Client: The target is an archaeal DUF424 domain-containing protein: MALILKLHKTADSRKLVCVTDSDLLGKVFEDGSKQLDFSSAFYNGEEAGEDLIGKHVRSCYIAIFSGTEAVTLGLRLGAIEKENVLVVKGVPQGQCLVLNAVFR

The starting binder is a nanobody: EVQLVESGGGLVQPGRSLTLSCAASGFTFGIDISGWYRQAPGKQRELVAAIGYRQSGYADSVKGRFTISRDNAKNSIYLQMNSLRPEDTALYYCARFVQRGGDFEEVWGQGTQVTVSS

Computed backbone of the complex, before any changes:
């Protein structure tokens, strides 16, 4: 199982980080009002190790962890909390909103 | 085409409240992350509040006074602003992340003016 790292830059030059389990890419999950669409280029990046991922997460504005392995890492990093993890058709996603990312 | 329209701004006295609305047309949510930003004259635009699935985050200067919320049925987000101060005077923008052309971008509204007069 590989973790896929994708970096985005917002319009105000802040970092958005996607960390996604590799086996989710290309798939779409829906349960009524919620959708996780991993067929999007938004999630499609490069395999990365936990050290590099941690570095980017500590300096990000937003981090999105998708899949069991990615969410486990996000919880271990203290970036997300279990109470705020979305689950759609058994697939977890956690989001870290760090409004002071410019200072971190 | 994707459009965001802010409303609810105005002139109010310090200590009063306002509710800002941001309605979206022409798109569906791909990533459930949106935010409110503000820009005062001569200053850089700053993030005020952001909302994800169930969590919200706030700038320190507004924490405890402002509340961001979402109504997915109306494709809208809101900013409840209580205990307004003169330093909250700014042009307030909403922004949302959207998928466009096989890529990802942040869409901005035109802004709504909030003026808090002492």
């Amino acid at each position: 199982m590989a973790l896929i790292l994708k970096l985005h830059k917002t319009a105000d030059s802040r970092k958005l980080v996607c960390v996604t389990d590799s086996d989710l890419l290309g798939k779409v999950f829906e349960d009524g009002s919620k959708q996780l669409d991993f067929s999007s280029a938004f999630y499609n990046g490069e395999e990365a190790g936990e050290d590099l991922i941690g570095k980017h997460v500590r300096s990000c504005y937003i981090a999105i962890f998708s899949g069991t392995e990615a969410v486990t890492l996000g919880l271990r990093l203290g970036a997300i909390e279990k109470e705020n993890v979305l689950v759609v058709k058994g697939v977890p996603q956690g989001q870290c909103l760090v409004l002071n990312a410019v200072f971190r | 085409e994707v459009q965001l329209v802010e409303s609810g701004g105005g002139l109010v006295q310090p200590g009063r409240s306002l509710t800002l609305s941001c309605a979206a047309s022409g798109f569906t949510f791909g990533i459930d992350i949106s935010g409110w930003y503000r820009q005062a004259p001569g200053k850089q635009r700053e993030l005020v509040a952001a909302i994800g699935y169930r969590q919200s985050g706030y700038a320190d200067s507004v924490k405890g006074r402002f509340t961001i919320s979402r109504d997915n049925a109306k494709n809208s987000i809101y900013l409840q602003m209580n205990s307004l101060r003169p330093e909250d005077t700014a042009l307030y923008y909403c922004a949302r992340f959207v998928q466009r052309g096989g890529d990802f971008e942040e869409v901005w509204g035109q802004g709504t003016q909030v003026t808090v007069s002492s």

How does it sit?

Consultant: Every structure and effect here is computed from a model of the interface, not measured. Numbering is sequential along each chain, with no antibody scheme.

In CDR1, Ile31 rests on target Phe42 and Ile64, and Ile33 on target Ile62 and Gln95. In CDR2, Tyr53 and Gln55 hydrogen-bond to target Gln95, and Arg54 to the backbone of target Glu83. CDR3 reaches target Thr10, Ala11, Ser40 and Phe42, while framework Tyr37 and Leu47 meet target Tyr61. This design is our first reference.

Client: Trial 1 makes I33V, I51Y, Y53I and E106D in the binder. What happens?

Consultant: Besides the Ile33 contacts, Ile51 grazes target Leu97, Tyr53 lies against target Lys34 and Leu86, and Glu106 meets target Thr10 and Ala11. Predicted affinity falls sharply. The variant cannot be placed reliably, so contacts cannot show which substitution is responsible.

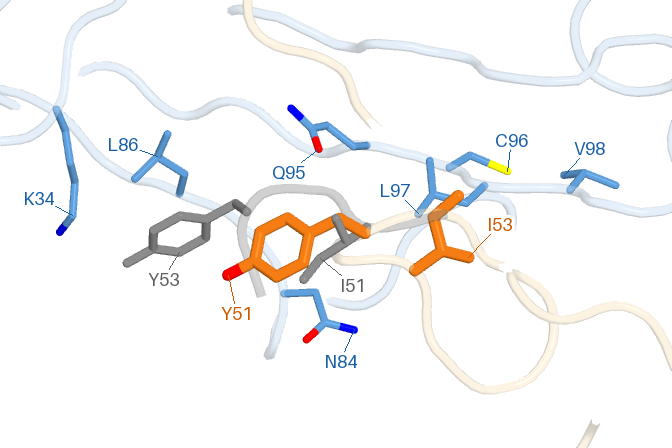
Y53I and I51Y are laid onto the reference pose, with old side chains gray, new ones orange, and target residues including Lys34, Leu86 and Leu97 blue. The close-ups each come from a single predicted structure, whose polar contacts are dashed; the text follows the consensus of the predictions, so the two can differ.

Client: And trial 2, with I31Q, Y53V, Y58N and G102E?

Consultant: Ile31 and Tyr53 cover target Phe42, Ile64 and Leu86, while Tyr58 and Gly102 only brush target Leu99 and Ala41. The set is computed to be strongly unfavorable. No dependable pose emerges. Lost hydrophobic coverage is one possible cause.

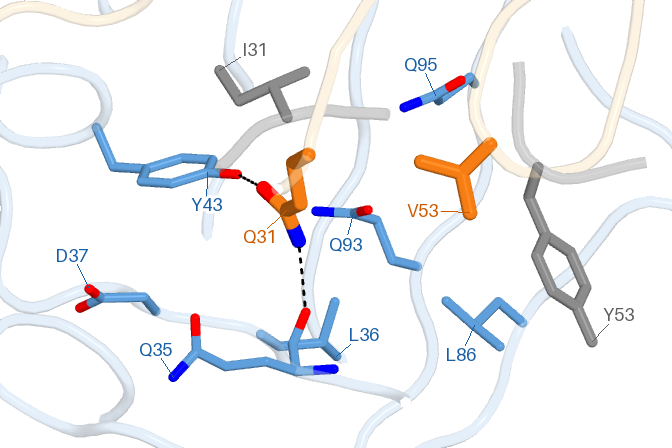
Y53V and I31Q appear with target Gln35, Leu86 and Gln95.

Client: What about I31L and I51L in trial 3?

Consultant: Ile31 touches target Phe42 and Ile64, and Ile51 just reaches target Leu97. The pair is predicted to be harmless, with no gain, so the reference stays. Both leucines keep those contacts, probably because size and hydrophobicity are preserved.

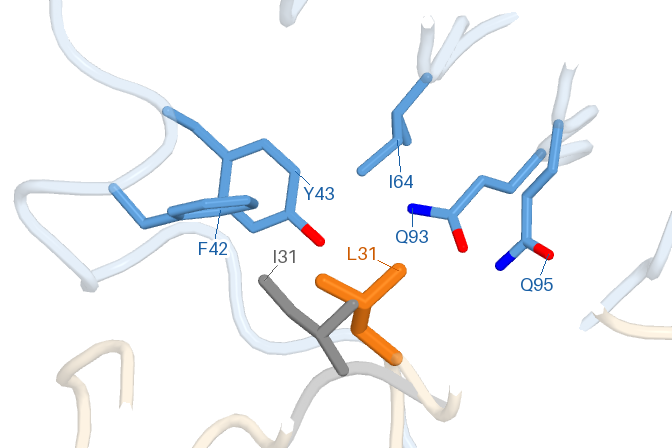
I31L is shown with target Phe42, Tyr43 and Ile64.

Client: Trial 4 is Q99E alone.

Consultant: Gln99 hydrogen-bonds to target Ser40. Predicted affinity holds about level. Glutamate keeps the bond and also leans on target Phe42, suggesting that either an amide or a carboxylate can partner this serine.

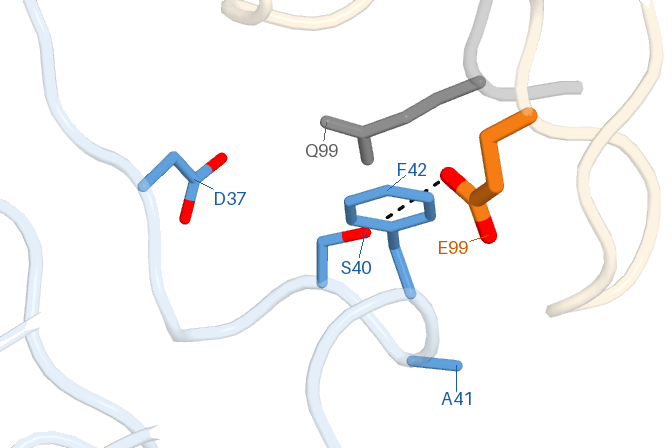
Q99E is drawn with target Asp37, Ser40 and Phe42.

Client: How does trial 5 fare, with F104L and E106P?

Consultant: Phe104 rests on target Phe42. Glu106 touches target Thr10, bonds to the backbone of target Ala11, and sits near the like-charged target Asp12. Together the substitutions are computed to be neutral. Leu104 still meets target Phe42, and Pro106 touches target Ala11 without the bond. Relief of charge repulsion may offset the lost interactions.

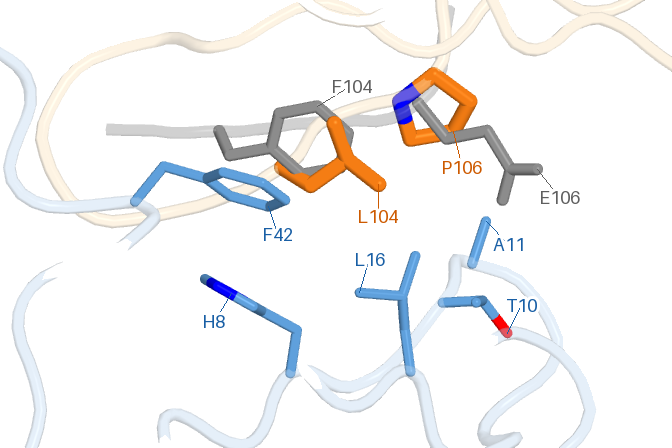
F104L and E106P appear with target Thr10, Ala11 and Phe42.

Client: Trial 6 pairs S56T with F104L.

Consultant: Ser56 has no lasting target contact, and Phe104 again rests on target Phe42. Predicted affinity rises, and this becomes the reference. Thr56 also lacks a steady partner, but Leu104 nestles among target His8, Thr10, Leu16 and Phe42. Binder Tyr53 gains target Asn84 and Val85. A branched side chain may fit better than a flat ring at 104, but leucine lacks those extra contacts in trial 5, so neither substitution earns sole credit.

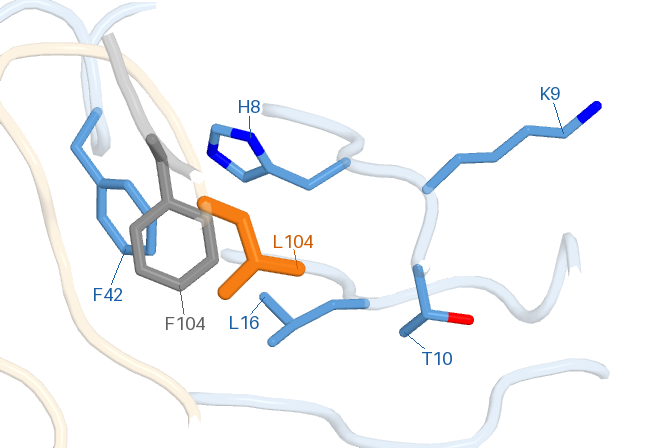
F104L is shown among target His8, Thr10, Leu16 and Phe42.

Client: What do I51T and Q55L do in trial 7?

Consultant: Ile51 skims target Leu97. Gln55 lies along target Asn84, Gln95 and Leu97, bonding to the backbone of that glutamine. Predicted affinity is essentially unchanged. Leu55 keeps the packing without the bond, which suggests the bond is dispensable, and Thr51 remains peripheral.

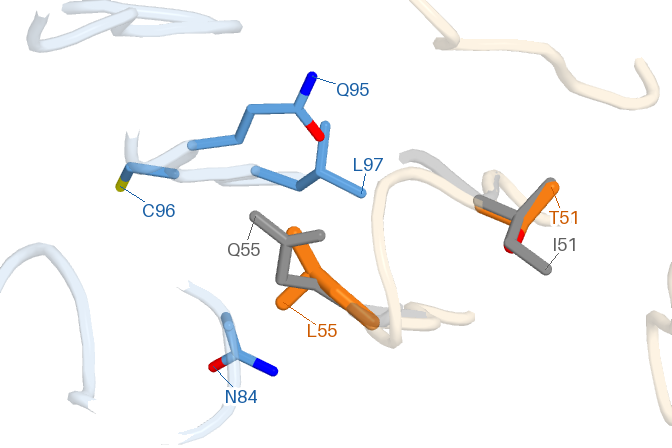
Q55L and I51T are drawn with target Asn84, Gln95 and Leu97.

Client: Trial 8 combines G30D, G52E, Y53F and D103Y.

Consultant: Gly30 lightly touches target Gln35, Gly52 target Gln95 and Leu97, and Asp103 target Phe42. Tyr53 covers target Asn84, Val85 and Leu86. The combination is predicted to be very harmful. Its placement is uncertain, so crowding where glutamate replaces the tiny Gly52 is only a guess.

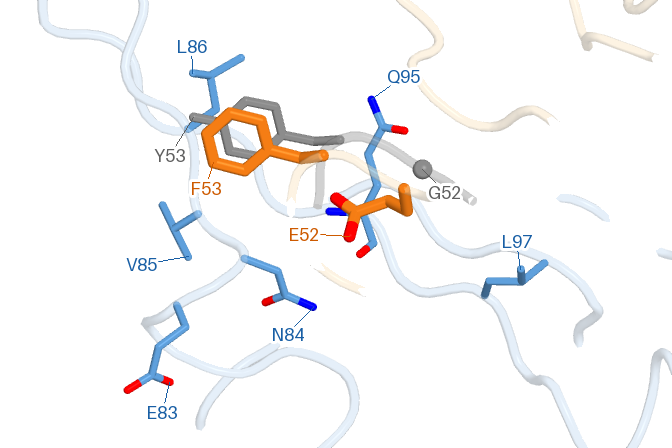
Y53F and G52E appear with target Asn84, Leu86, Gln95 and Leu97.

Client: Trial 9 puts Q99E on the current reference.

Consultant: Here Gln99 bonds to target Ser40 and the backbone of target Asp37, and touches target Phe42. Again the substitution is computed to be neutral. Glutamate gives up the backbone bond, apparently at little net cost, and retains the other two contacts.

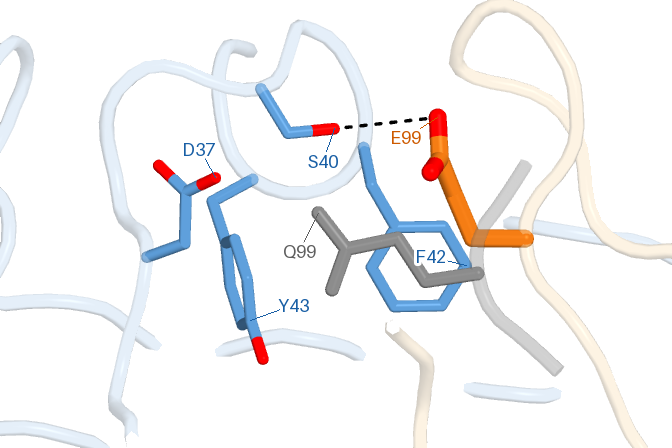
Q99E is shown with target Asp37, Ser40, Phe42 and Tyr43.

Client: And D32G in trial 10?

Consultant: Asp32 makes only glancing contact with target Gln95. Predicted affinity rises substantially, giving a new reference. Glycine is just as marginal, but its neighbors rearrange. The backbone of binder Ile31 bonds to target Gln95, and binder Ile33 takes over target Ile64 from Ile31, leaving target Ile62 and Leu97. Added flexibility or the removal of a charge may let CDR1 settle better. A residue can evidently matter while making little contact itself.

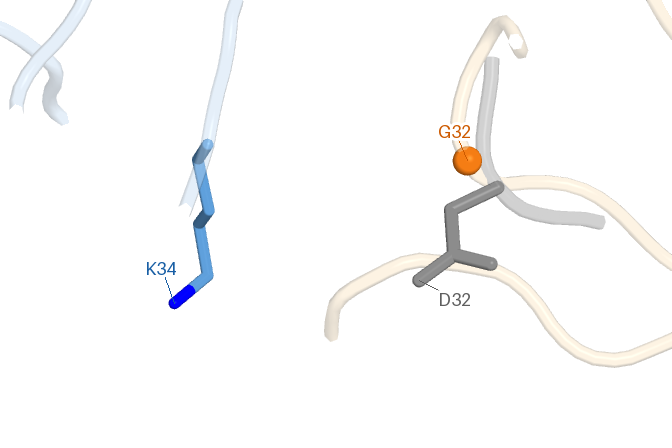
D32G is drawn with target Lys34.

Client: Trial 11 brings A50W, Y53N, T56F and F97I.

Consultant: Ala50 meets target Leu99, Tyr53 target Lys34 and Leu86, and Phe97 target Leu16 and Ile62, while Thr56 grazes target Leu97. These changes are computed to be highly unfavorable. Trp50 touches target Leu97 instead, and Phe56 finds no steady partner. Asn53 gains a bond to target Gln93 but loses target Lys34, and Ile97 loses target Leu16. Shrinking two aromatic contacts while enlarging a small one plausibly spoils the fit.

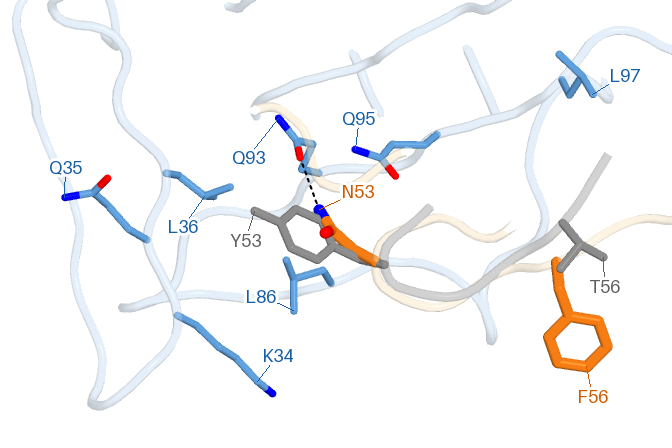
Y53N and T56F appear with target Lys34, Leu86, Gln93 and Leu97.

Client: What of Y53Q, Q55D, G57M and E106Y in trial 12?

Consultant: Tyr53 and Gln55 both bond to target Gln95, Gly57 brushes target Leu97 and Leu99, and Glu106 bonds to the backbone of target Ala11. Predicted affinity falls steeply. There is no trustworthy pose to inspect, though more polar side chains at 53 and 55 may suit target Leu86 and Leu97 poorly.

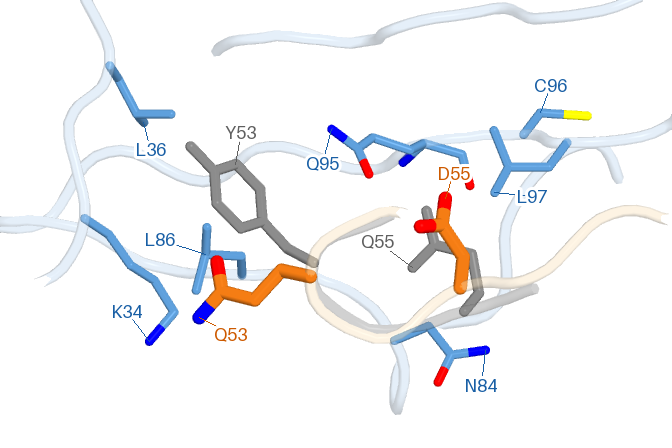
Y53Q and Q55D are laid onto the reference pose beside target Leu86, Gln95 and Leu97.

Client: Trial 13 has Q55V, Q99E, D103E and E106Y.

Consultant: Gln55, Gln99 and Glu106 bond to the target backbone at Gln95, Asp37 and Ala11 respectively, and Asp103 skims target His8 and Phe42. The set is predicted to be helpful, and all four enter the reference. Val55 sits against target Asn84 and Leu97, Glu99 against target Ser40 and Phe42, and Glu103 stays peripheral. Tyr106 keeps the backbone bond and adds target Thr10. Better nonpolar packing at 55 and 106 is a reasonable inference, since Q99E alone is neutral in earlier designs, but neither is isolated.

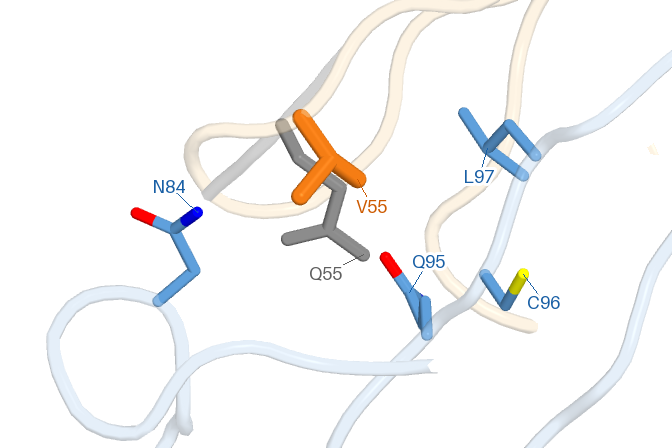
Q55V is shown with target Asn84, Gln95 and Leu97.

Client: How about V55T, G57Y, Y58I and E103I in trial 14?

Consultant: Val55 contacts target Asn84 and Leu97. Gly57 and Tyr58 just reach target Leu99, as Glu103 does target His8 and Phe42. The result is computed to be markedly unfavorable. Tyr57 presses on target Leu99, the pose shifts, and binder Ile33 loses target Ile64. Bulk replacing glycine may displace the nanobody, though the other substitutions could contribute.

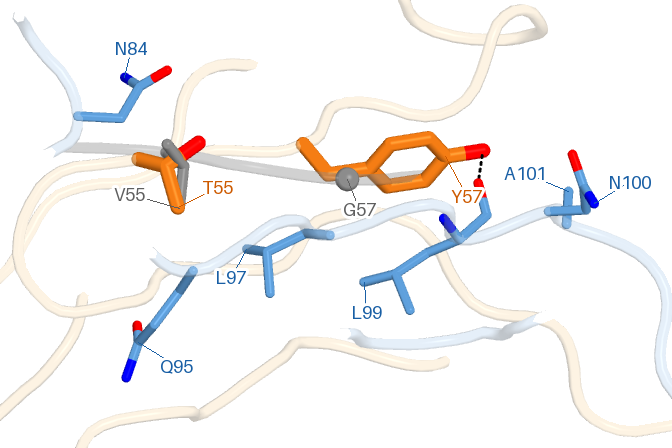
V55T and G57Y are drawn with target Asn84, Leu97 and Leu99.

Client: Trial 15 is G102V.

Consultant: Gly102 lightly touches target His8, Ala41 and Phe42. Predicted affinity hardly moves, and the reference stands. The valine's backbone bonds to target Lys6, while CDR1 trades some contacts for others, so gains and losses may cancel.

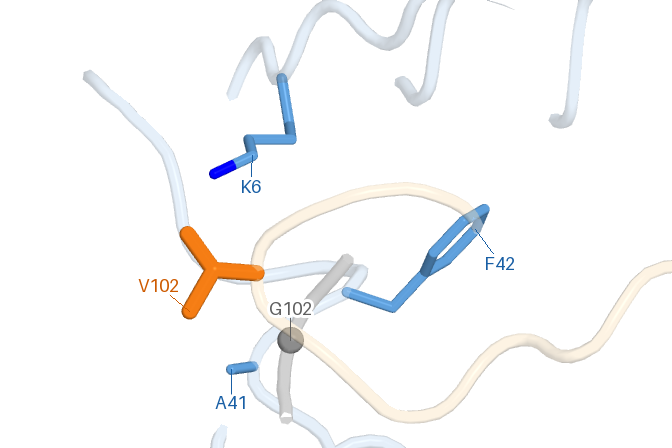
G102V appears with target Lys6, Ala41 and Phe42.

Client: And trial 16, I33N with A59R?

Consultant: Ile33 lies against target Ile64 and Gln95, and Ala59 grazes target Leu99. This pair is predicted to be severely harmful. Asn33 bonds to target Gln95 but leaves target Ile64. Arg59 bonds to target Tyr61 but approaches the like-charged target Arg14. The new hydrogen bonds probably cannot repay the lost hydrophobic packing, the repulsion, or both.

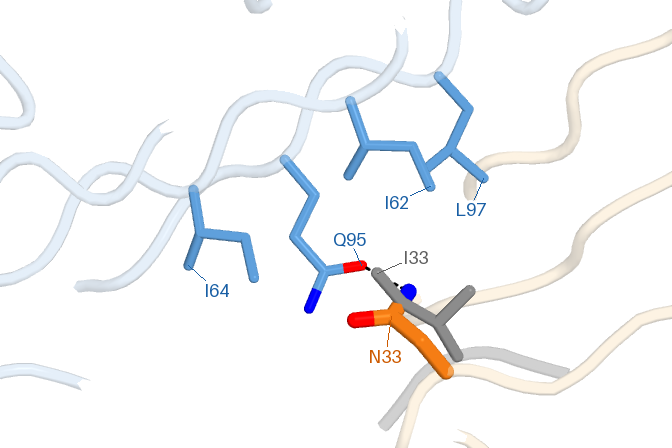
I33N is shown with target Ile62, Ile64 and Gln95.

Client: What does I51D do in trial 17?

Consultant: Ile51 only brushes target Leu97. Predicted affinity falls a long way. Aspartate brushes the same residue, and binder Val55 loses target Asn84, which hardly explains so large an effect. Position 51 usually faces a nanobody's core, so a buried charge may disturb CDR2. That would fit the tolerance of uncharged leucine and threonine.

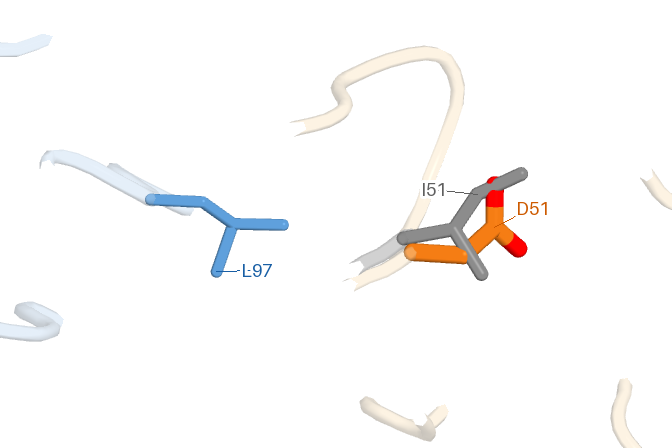
I51D is drawn with target Leu97.

Client: Which design is best overall?

Consultant: The one from trial 13, which carries D32G, Q55V, S56T, Q99E, D103E, F104L and E106Y. Its interface is confidently modelled, and its predicted affinity is far above that of the start.

Its sequence is: EVQLVESGGGLVQPGRSLTLSCAASGFTFGIGISGWYRQAPGKQRELVAAIGYRVTGYADSVKGRFTISRDNAKNSIYLQMNSLRPEDTALYYCARFVERGGELEYVWGQGTQVTVSS

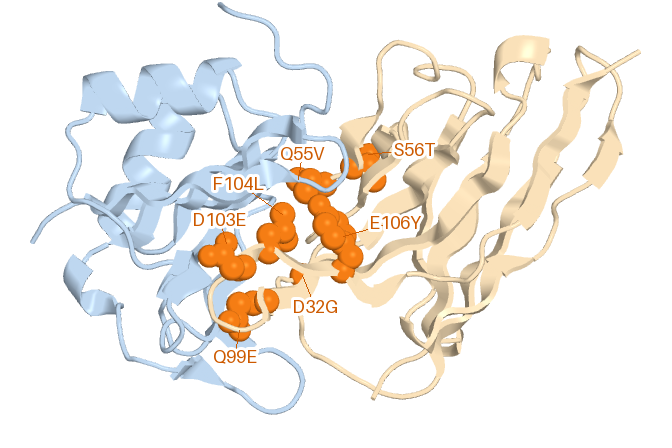
The whole final complex shows the target in pale blue and the binder in pale orange, with side chains that differ from the start as orange spheres.

Client: So what does this target want from a binder?

Consultant: The predictions favor hydrophobic coverage of the target's strands and its helical Phe42. In CDR1, that means aliphatic residues at 31 and 33 for target Phe42 and Ile64, with glycine between them, the only gain traced to a single substitution.

In CDR2, they favor Tyr53 over target Leu86, with its backbone bonded to target Gln95, and a residue such as valine at 55 against target Leu97. Every variant replacing Tyr53 fares far worse, though always with other substitutions present.

In CDR3, they favor Phe97 on target Leu16 and Ile62, Leu104 among target His8, Thr10, Leu16 and Phe42, and Tyr106 on target Thr10 and Ala11. Either glutamine or glutamate serves at 99, beside target Ser40.

They disfavor aspartate at binder position 51. Less certainly, because the substitutions come in groups, they disfavor bulk at 50, 52 and 57, polar residues at 31 and 33, and positive charge at 59 near target Arg14.